Client: The target is an archaeal protein tyrosine phosphatase: MVLSEERMIRFSRYGMVPYNWIVEGELLASVYPVEVEYLLHLRDEEGIGSAVNLSEYPWPVEWTRITGIECVHFPVPDMGVPTSDDASRIIDFIISSSRPVMVHCAAGIGRTGTIAALYLVEKGMGAGDAIATVRRRRPGSIQTREQEKLVFRWDEMRRK

The starting minibinder is: QIKEEKLRAIFAQAFWRFVRRLKNNGIDLSDDELEELYDKMEKLFNVFSKKFIKSFDDSFDENPVPNMYKLVDEFLDEAIKEFLNR

Computed backbone of the complex, before any changes:
Amino acid sequence: MVLSEERMIRFSRYGMVPYNWIVEGELLASVYPVEVEYLLHLRDEEGIGSAVNLSEYPWPVEWTRITGIECVHFPVPDMGVPTSDDASRIIDFIISSSRPVMVHCAAGIGRTGTIAALYLVEKGMGAGDAIATVRRRRPGSIQTREQEKLVFRWDEMRRK
Amino acid sequence: QIKEEKLRAIFAQAFWRFVRRLKNNGIDLSDDELEELYDKMEKLFNVFSKKFIKSFDDSFDENPVPNMYKLVDEFLDEAIKEFLNR
């Protein structure tokens, strides 16, 4: 491990670190991997087994073969939200796949933070607490009112 | 056009690779040293990105992954020269 978890959170406030654990051993939020060696590091040092790519661009096709990390690709508009159907499929993948799961977009804060909060709500956390938790673990997460509103709507739908 | 999120992703991974390289060579920075390194690397990155911002935007319109990888490598080469080498 390059830095301790405490240092990872501290230096995330400055944009220094490319990833943070949202739920240790379960869900990791990350920047877009720019090279396969980054994924090998996550697999070998953090134990990542599967990934959700929320960005516009798929991984190079060979990355899953090289790393063994299964990646599902659900492109979400930058600064936007997934459709309700895509959100459900993303959450189902996170629940059913090889843990820990990484989620990324470009910076790993807006779209990624939104999905992370939906996961916490799915685990039983209230929307406000889920948003606060994600923002504490990876500062700057969940960038738009539309993204926040989705988390609250998810909480309402899950309670009914 | 290059968005702030893409620049953040590039810089974060460049900084991470630089710190990892230092640690792999037996250099384990204190918190104060990490903050100082961050400040120096951020300033260098801002100059670096401005120098190539138009060319970078034009190259990004098709598939950004190779361009992000190239930028991280080039920036790391400059950081190594500036802070570690001679």

Consultant: Every structure and outcome here is computed, and none has been checked by experiment.

Client: What happens with p.Phe11Ile and p.Glu62Lys together?

Consultant: Predicted affinity is about unchanged, so the starting design remains the reference. Binder Phe11, in helix 1, only grazes target Gly15, and Glu62, in a loop, only grazes target Tyr57. Neither replacement makes a lasting contact, so there seems to be little at stake here.

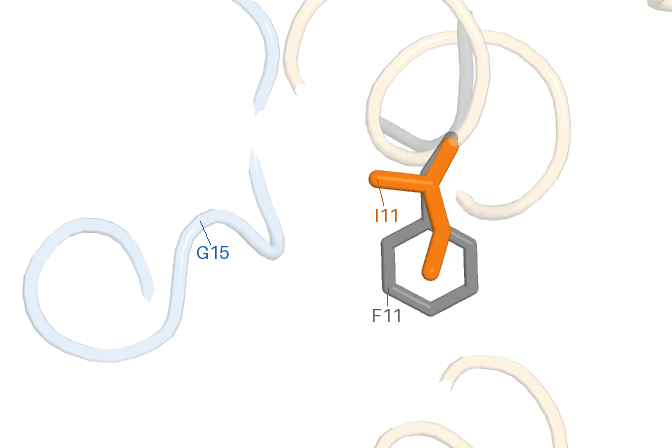
The p.Phe11Ile edit beside target Gly15, with the old side chain gray, the new one orange and target residues blue. Dashes in these pictures mark polar contacts in a single prediction; some don't hold up in repeat predictions, and the text doesn't count them.

Client: And p.Trp16Ser with p.Arg20Gln?

Consultant: Predicted affinity falls sharply. In the reference, helix 1 sets Trp16 against target Val2, Leu3, Met8, Pro18 and Tyr19, and Arg20 against target Val2 and His41. The mutant cannot be placed reliably on the target. Stripping a large ring from a hydrophobic patch is a plausible cause, but the edits are not tested separately.

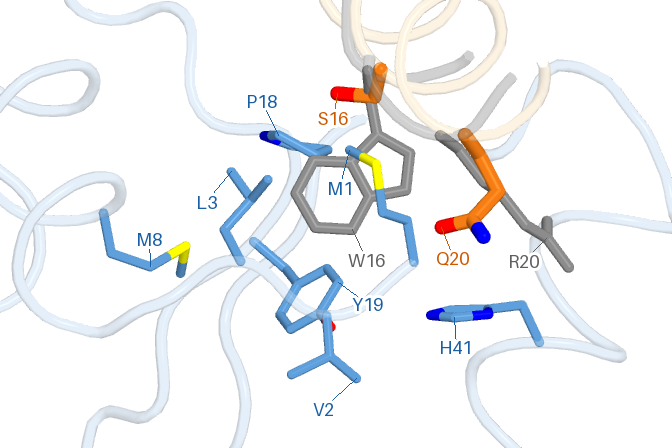
The p.Trp16Ser and p.Arg20Gln edits, with target Val2, Leu3, Met8, Pro18, Tyr19 and His41.

Client: What does p.Tyr69Lys do?

Consultant: It brings a large rise in predicted affinity and becomes the reference. Tyr69, in helix 3, rests against target Glu35. Lysine keeps that packing and adds a salt bridge to the same residue, so a positive charge probably suits this acidic spot better than a neutral ring.

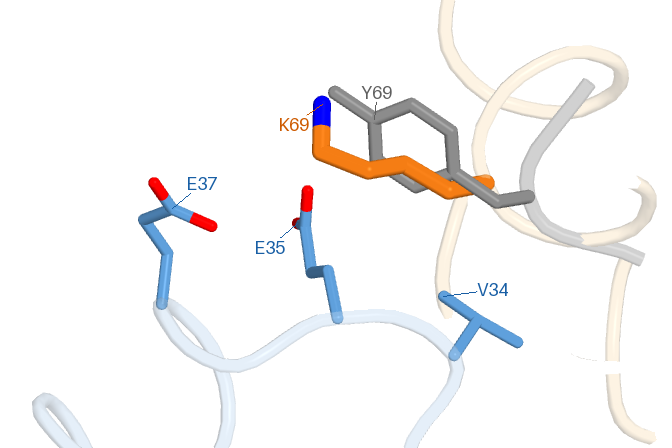
The p.Tyr69Lys edit, with target Val34, Glu35 and Glu37.

Client: How does p.Ala12Leu fare on that background?

Consultant: Predicted affinity rises, and the reference now carries Leu12 as well as Lys69. Alanine in helix 1 hardly reaches the target loop from Gly15 to Pro18, whereas leucine packs against Met16 and Pro18, apparently filling spare hydrophobic space. Binder Arg8 also gains a hydrogen bond to the backbone of target Gly15.

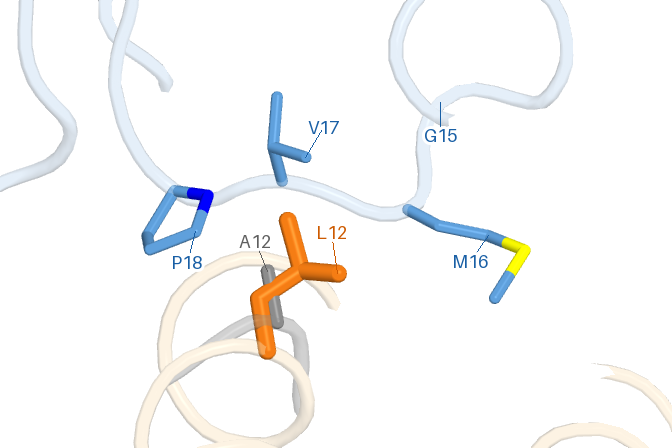
The p.Ala12Leu edit, with target Gly15, Met16, Val17 and Pro18.

Client: What about p.Asp31Leu?

Consultant: Predicted affinity falls a long way. Asp31, in helix 2, forms salt bridges with target Arg7 and Arg10 and lies against Phe11. Leucine still touches the arginines but cannot pair with their charges, which likely explains the loss.

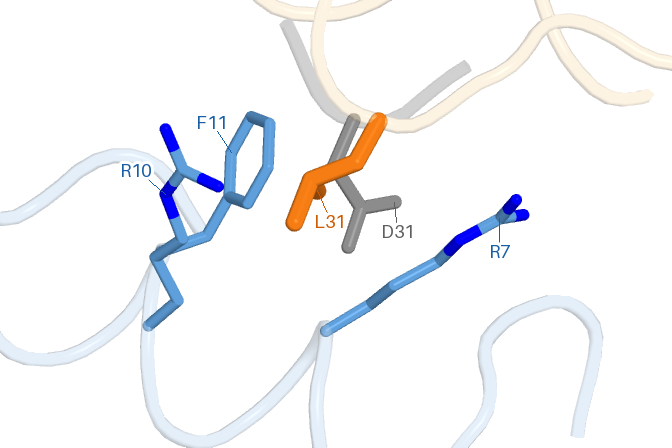
The p.Asp31Leu edit, with target Arg7, Arg10 and Phe11.

Client: And p.Leu34Ile, in the same helix?

Consultant: There is no real change in predicted affinity, and the reference keeps leucine. Both side chains pack against target Arg7 and Phe11, so the site seems to accept either hydrophobic shape.

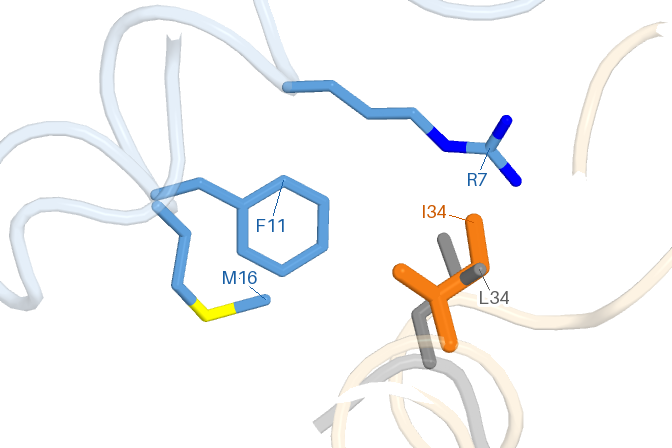
The p.Leu34Ile edit, with target Arg7, Phe11 and Met16.

Client: What comes of p.Asp32Glu?

Consultant: Predicted affinity holds level, and Asp32 stays. This helix 2 aspartate forms a salt bridge with target Arg10, while glutamate finds no stable partner. The bridge looks dispensable, perhaps because binder Asp31 and Glu35 already engage that arginine.

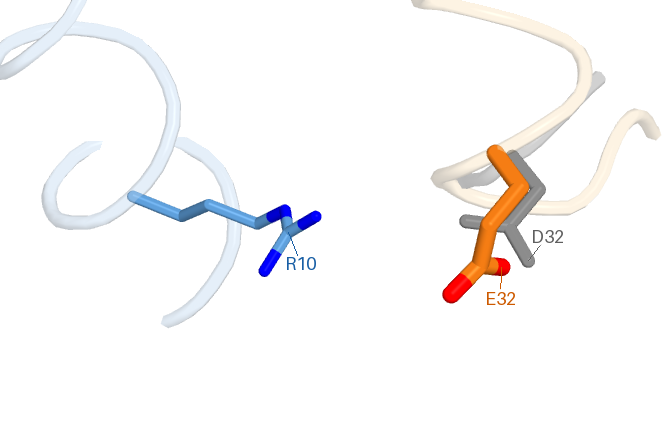
The p.Asp32Glu edit, with target Arg10.

Client: Suppose p.Gln13Asp is combined with p.Asp32Ser?

Consultant: Then predicted affinity falls. Gln13, in helix 1, packs against target Val31, Pro33, Val34 and Tyr38 and hydrogen-bonds to the backbone of Tyr32 and Val34. Aspartate retains only the Val34 packing, and Ser32 gives up the bridge to target Arg10. Since losing that bridge costs little in the previous mutant, I suspect the charge placed on a largely nonpolar surface, though the pair leaves this unsettled.

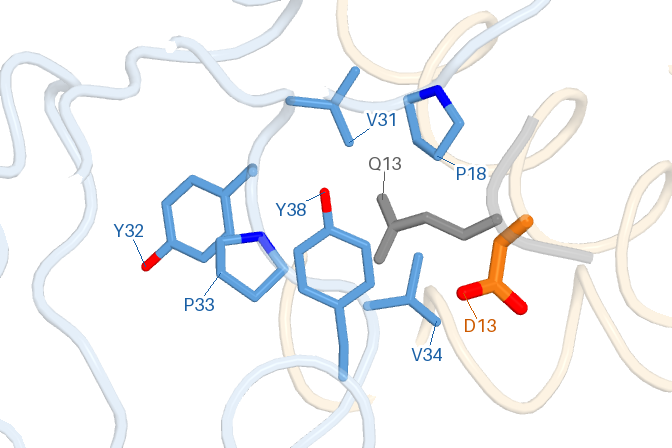
The p.Gln13Asp edit, with target Val31, Tyr32, Pro33, Val34 and Tyr38.

Client: How about p.Val19Met?

Consultant: This mutant falls below the reference in predicted affinity. Val19, in helix 1, sits against target Val2, while methionine contacts Leu3 instead. Nearby binder Trp16 changes partners, gaining some but losing target Phe11 and a hydrogen bond to the Met16 backbone. The longer side chain may disturb the fit around that ring.

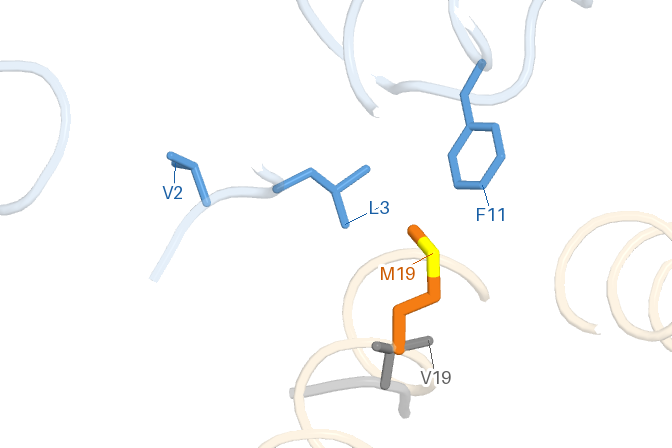
The p.Val19Met edit, with target Val2, Leu3 and Phe11.

Client: What does p.Asp31Glu give?

Consultant: A fall in predicted affinity. Glutamate keeps the salt bridge to target Arg10 but loses the one to Arg7, along with the packing on Arg10 and Phe11. Taken with the leucine mutant, this suggests that the position needs both a negative charge and aspartate's shorter reach.

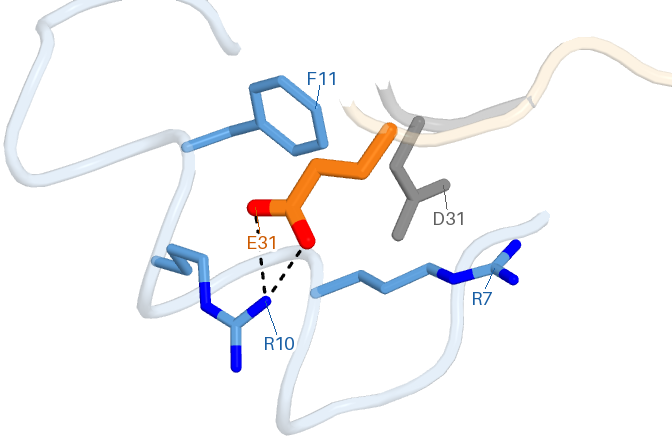
The p.Asp31Glu edit, with target Arg7, Arg10 and Phe11.

Client: And p.Glu35Asn in the binder?

Consultant: Predicted affinity falls. The binder's Glu35, in helix 2, pairs with target Arg10 and packs against Phe11 and Met16. Asparagine, shorter and neutral, loses the salt bridge and only brushes the hydrophobic residues. Either loss could matter.

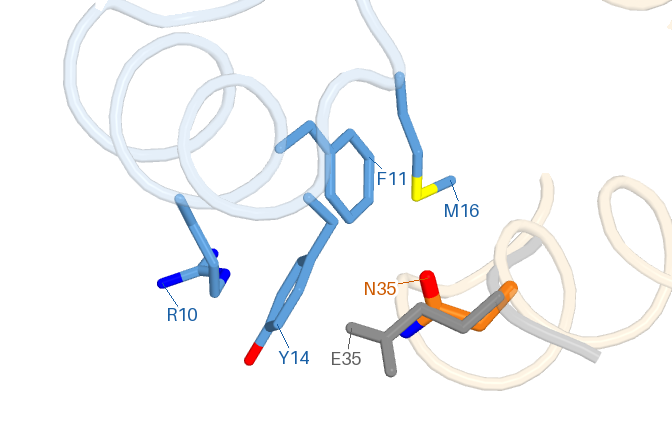
The p.Glu35Asn edit, with target Arg10, Phe11, Tyr14 and Met16.

Client: What happens when p.Lys6Asp accompanies p.Gln13Val?

Consultant: Predicted affinity rises, and both helix 1 edits join the reference. Asp6 lacks lysine's salt bridge to target Glu56, but keeps the hydrogen bond to Tyr57 and now packs against it. Binder Lys3 switches from target Asp78 to Glu56. Val13 gives up glutamine's backbone hydrogen bonds and packs against target Val34, Glu35 and Tyr38. Those bonds therefore seem replaceable, and a compact nonpolar residue may suit this surface, but neither edit can be credited alone.

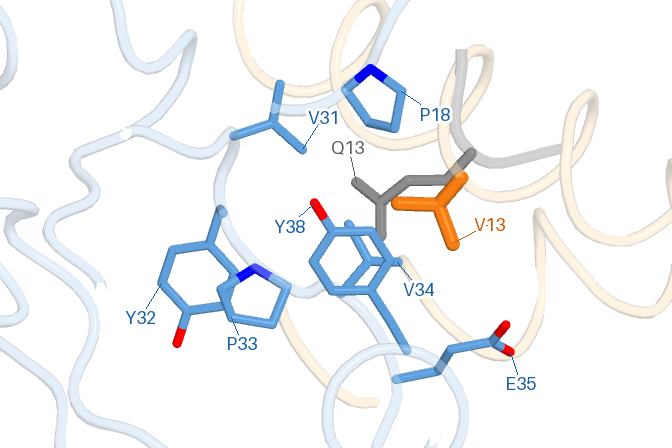
The p.Gln13Val edit, with target Val34, Glu35, Tyr38 and their neighbours.

Client: How does the binder respond to p.Glu35Asp?

Consultant: Its predicted affinity falls. Aspartate preserves the salt bridge to target Arg10, yet no longer packs against Phe11 and Met16. Asparagine also falls short of those residues, so glutamate's extra length probably matters, and charge alone appears insufficient.

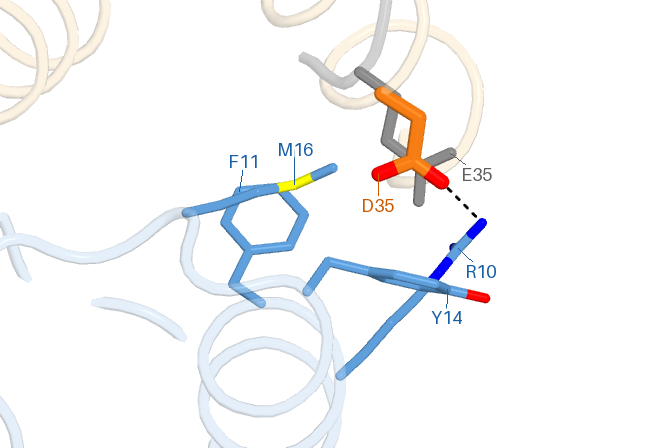
The p.Glu35Asp edit, with target Arg10, Phe11, Tyr14 and Met16.

Client: What about p.Gln1Asn, at the N-terminus?

Consultant: Predicted affinity is essentially the same, so Gln1 is retained. This loop residue hydrogen-bonds to target Tyr57 through its own backbone, which asparagine does too. The side chain seems to matter little.

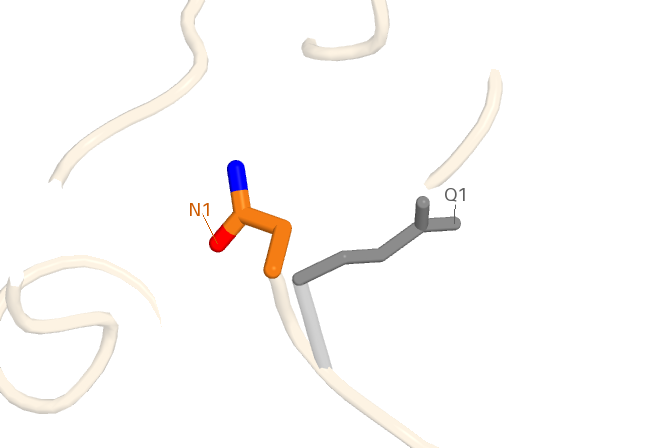
The p.Gln1Asn edit, with no target residue near enough to be drawn.

Client: And p.Tyr38Phe in the binder?

Consultant: It leaves predicted affinity about where it is, and the reference keeps tyrosine. Either ring, extending from helix 2, packs against target Met16, and phenylalanine also touches Tyr14. The hydroxyl appears unnecessary.

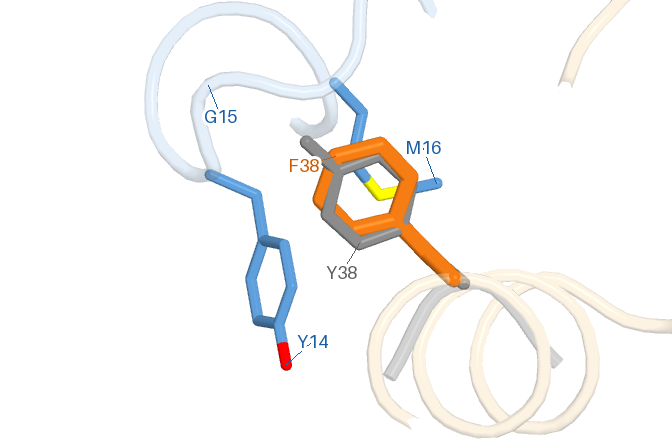
The p.Tyr38Phe edit, with target Tyr14, Gly15 and Met16.

Client: What results from p.Asp31Glu with p.Tyr38Met?

Consultant: Predicted affinity falls relative to the reference. Met38 preserves the packing against target Met16. Glu31 keeps its contacts with target Arg10 and Phe11 here, but again misses the Arg7 salt bridge. That edit is unfavorable by itself in an earlier mutant, so it could account for the fall, leaving methionine's effect uncertain.

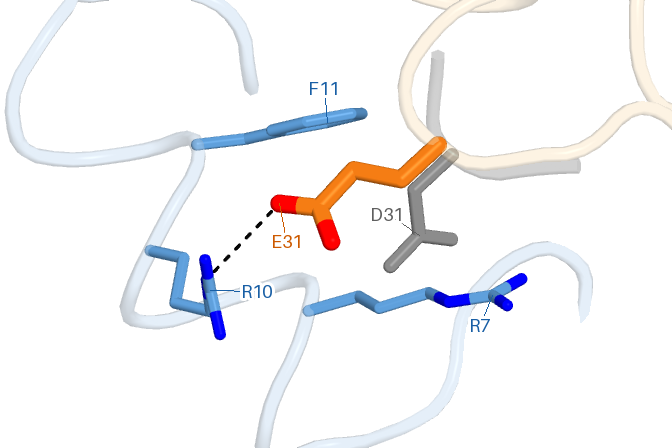
The p.Asp31Glu edit, with target Arg7, Arg10 and Phe11.

Client: Which design comes out best overall?

Consultant: The one carrying p.Lys6Asp, p.Ala12Leu, p.Gln13Val and p.Tyr69Lys. Its predicted affinity is far above that of the start, and its interface is modelled with confidence.

Its sequence is: QIKEEDLRAIFLVAFWRFVRRLKNNGIDLSDDELEELYDKMEKLFNVFSKKFIKSFDDSFDENPVPNMKKLVDEFLDEAIKEFLNR

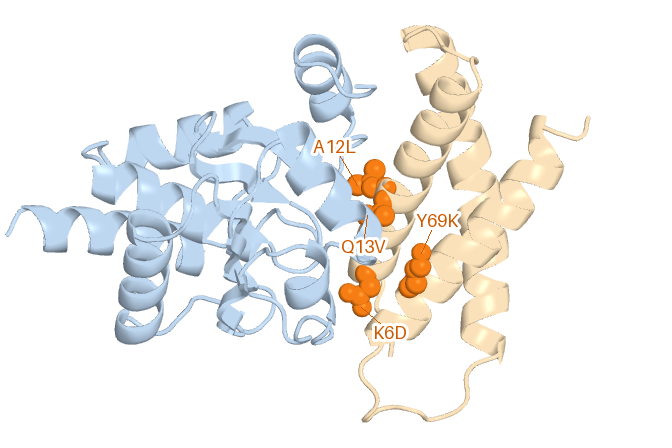
The whole final complex, with the target pale blue, the binder pale orange and side chains that differ from the start as orange spheres.

Client: So what does this target want from a binder?

Consultant: The predictions favor hydrophobic packing from helix 1, supported by well-placed charges on the other helices. Binder Trp16 covers the patch around target Val2, Leu3 and Pro18, with compact Val19 and with Arg20 alongside. Leucine at binder position 12 fills the space by target Met16 and Pro18. Valine at 13 suits the surface around target Val34 and Tyr38, at least when paired with Asp6 against target Tyr57.

Among the charges, the predictions favor a short acid at binder position 31 to span target Arg7 and Arg10, and a longer acid at 35 to reach Arg10 while packing against Phe11 and Met16. Lysine at 69 meets target Glu35 and, in the final model, Glu37. Binder positions 1, 11, 32, 34, 38 and 62 each tolerate at least one substitution.

The changes to avoid, on these predictions, are shrinking Trp16 and Arg20 together, lengthening Val19, combining Asp13 with Ser32, and altering the charge or reach of the binder's Asp31 or Glu35.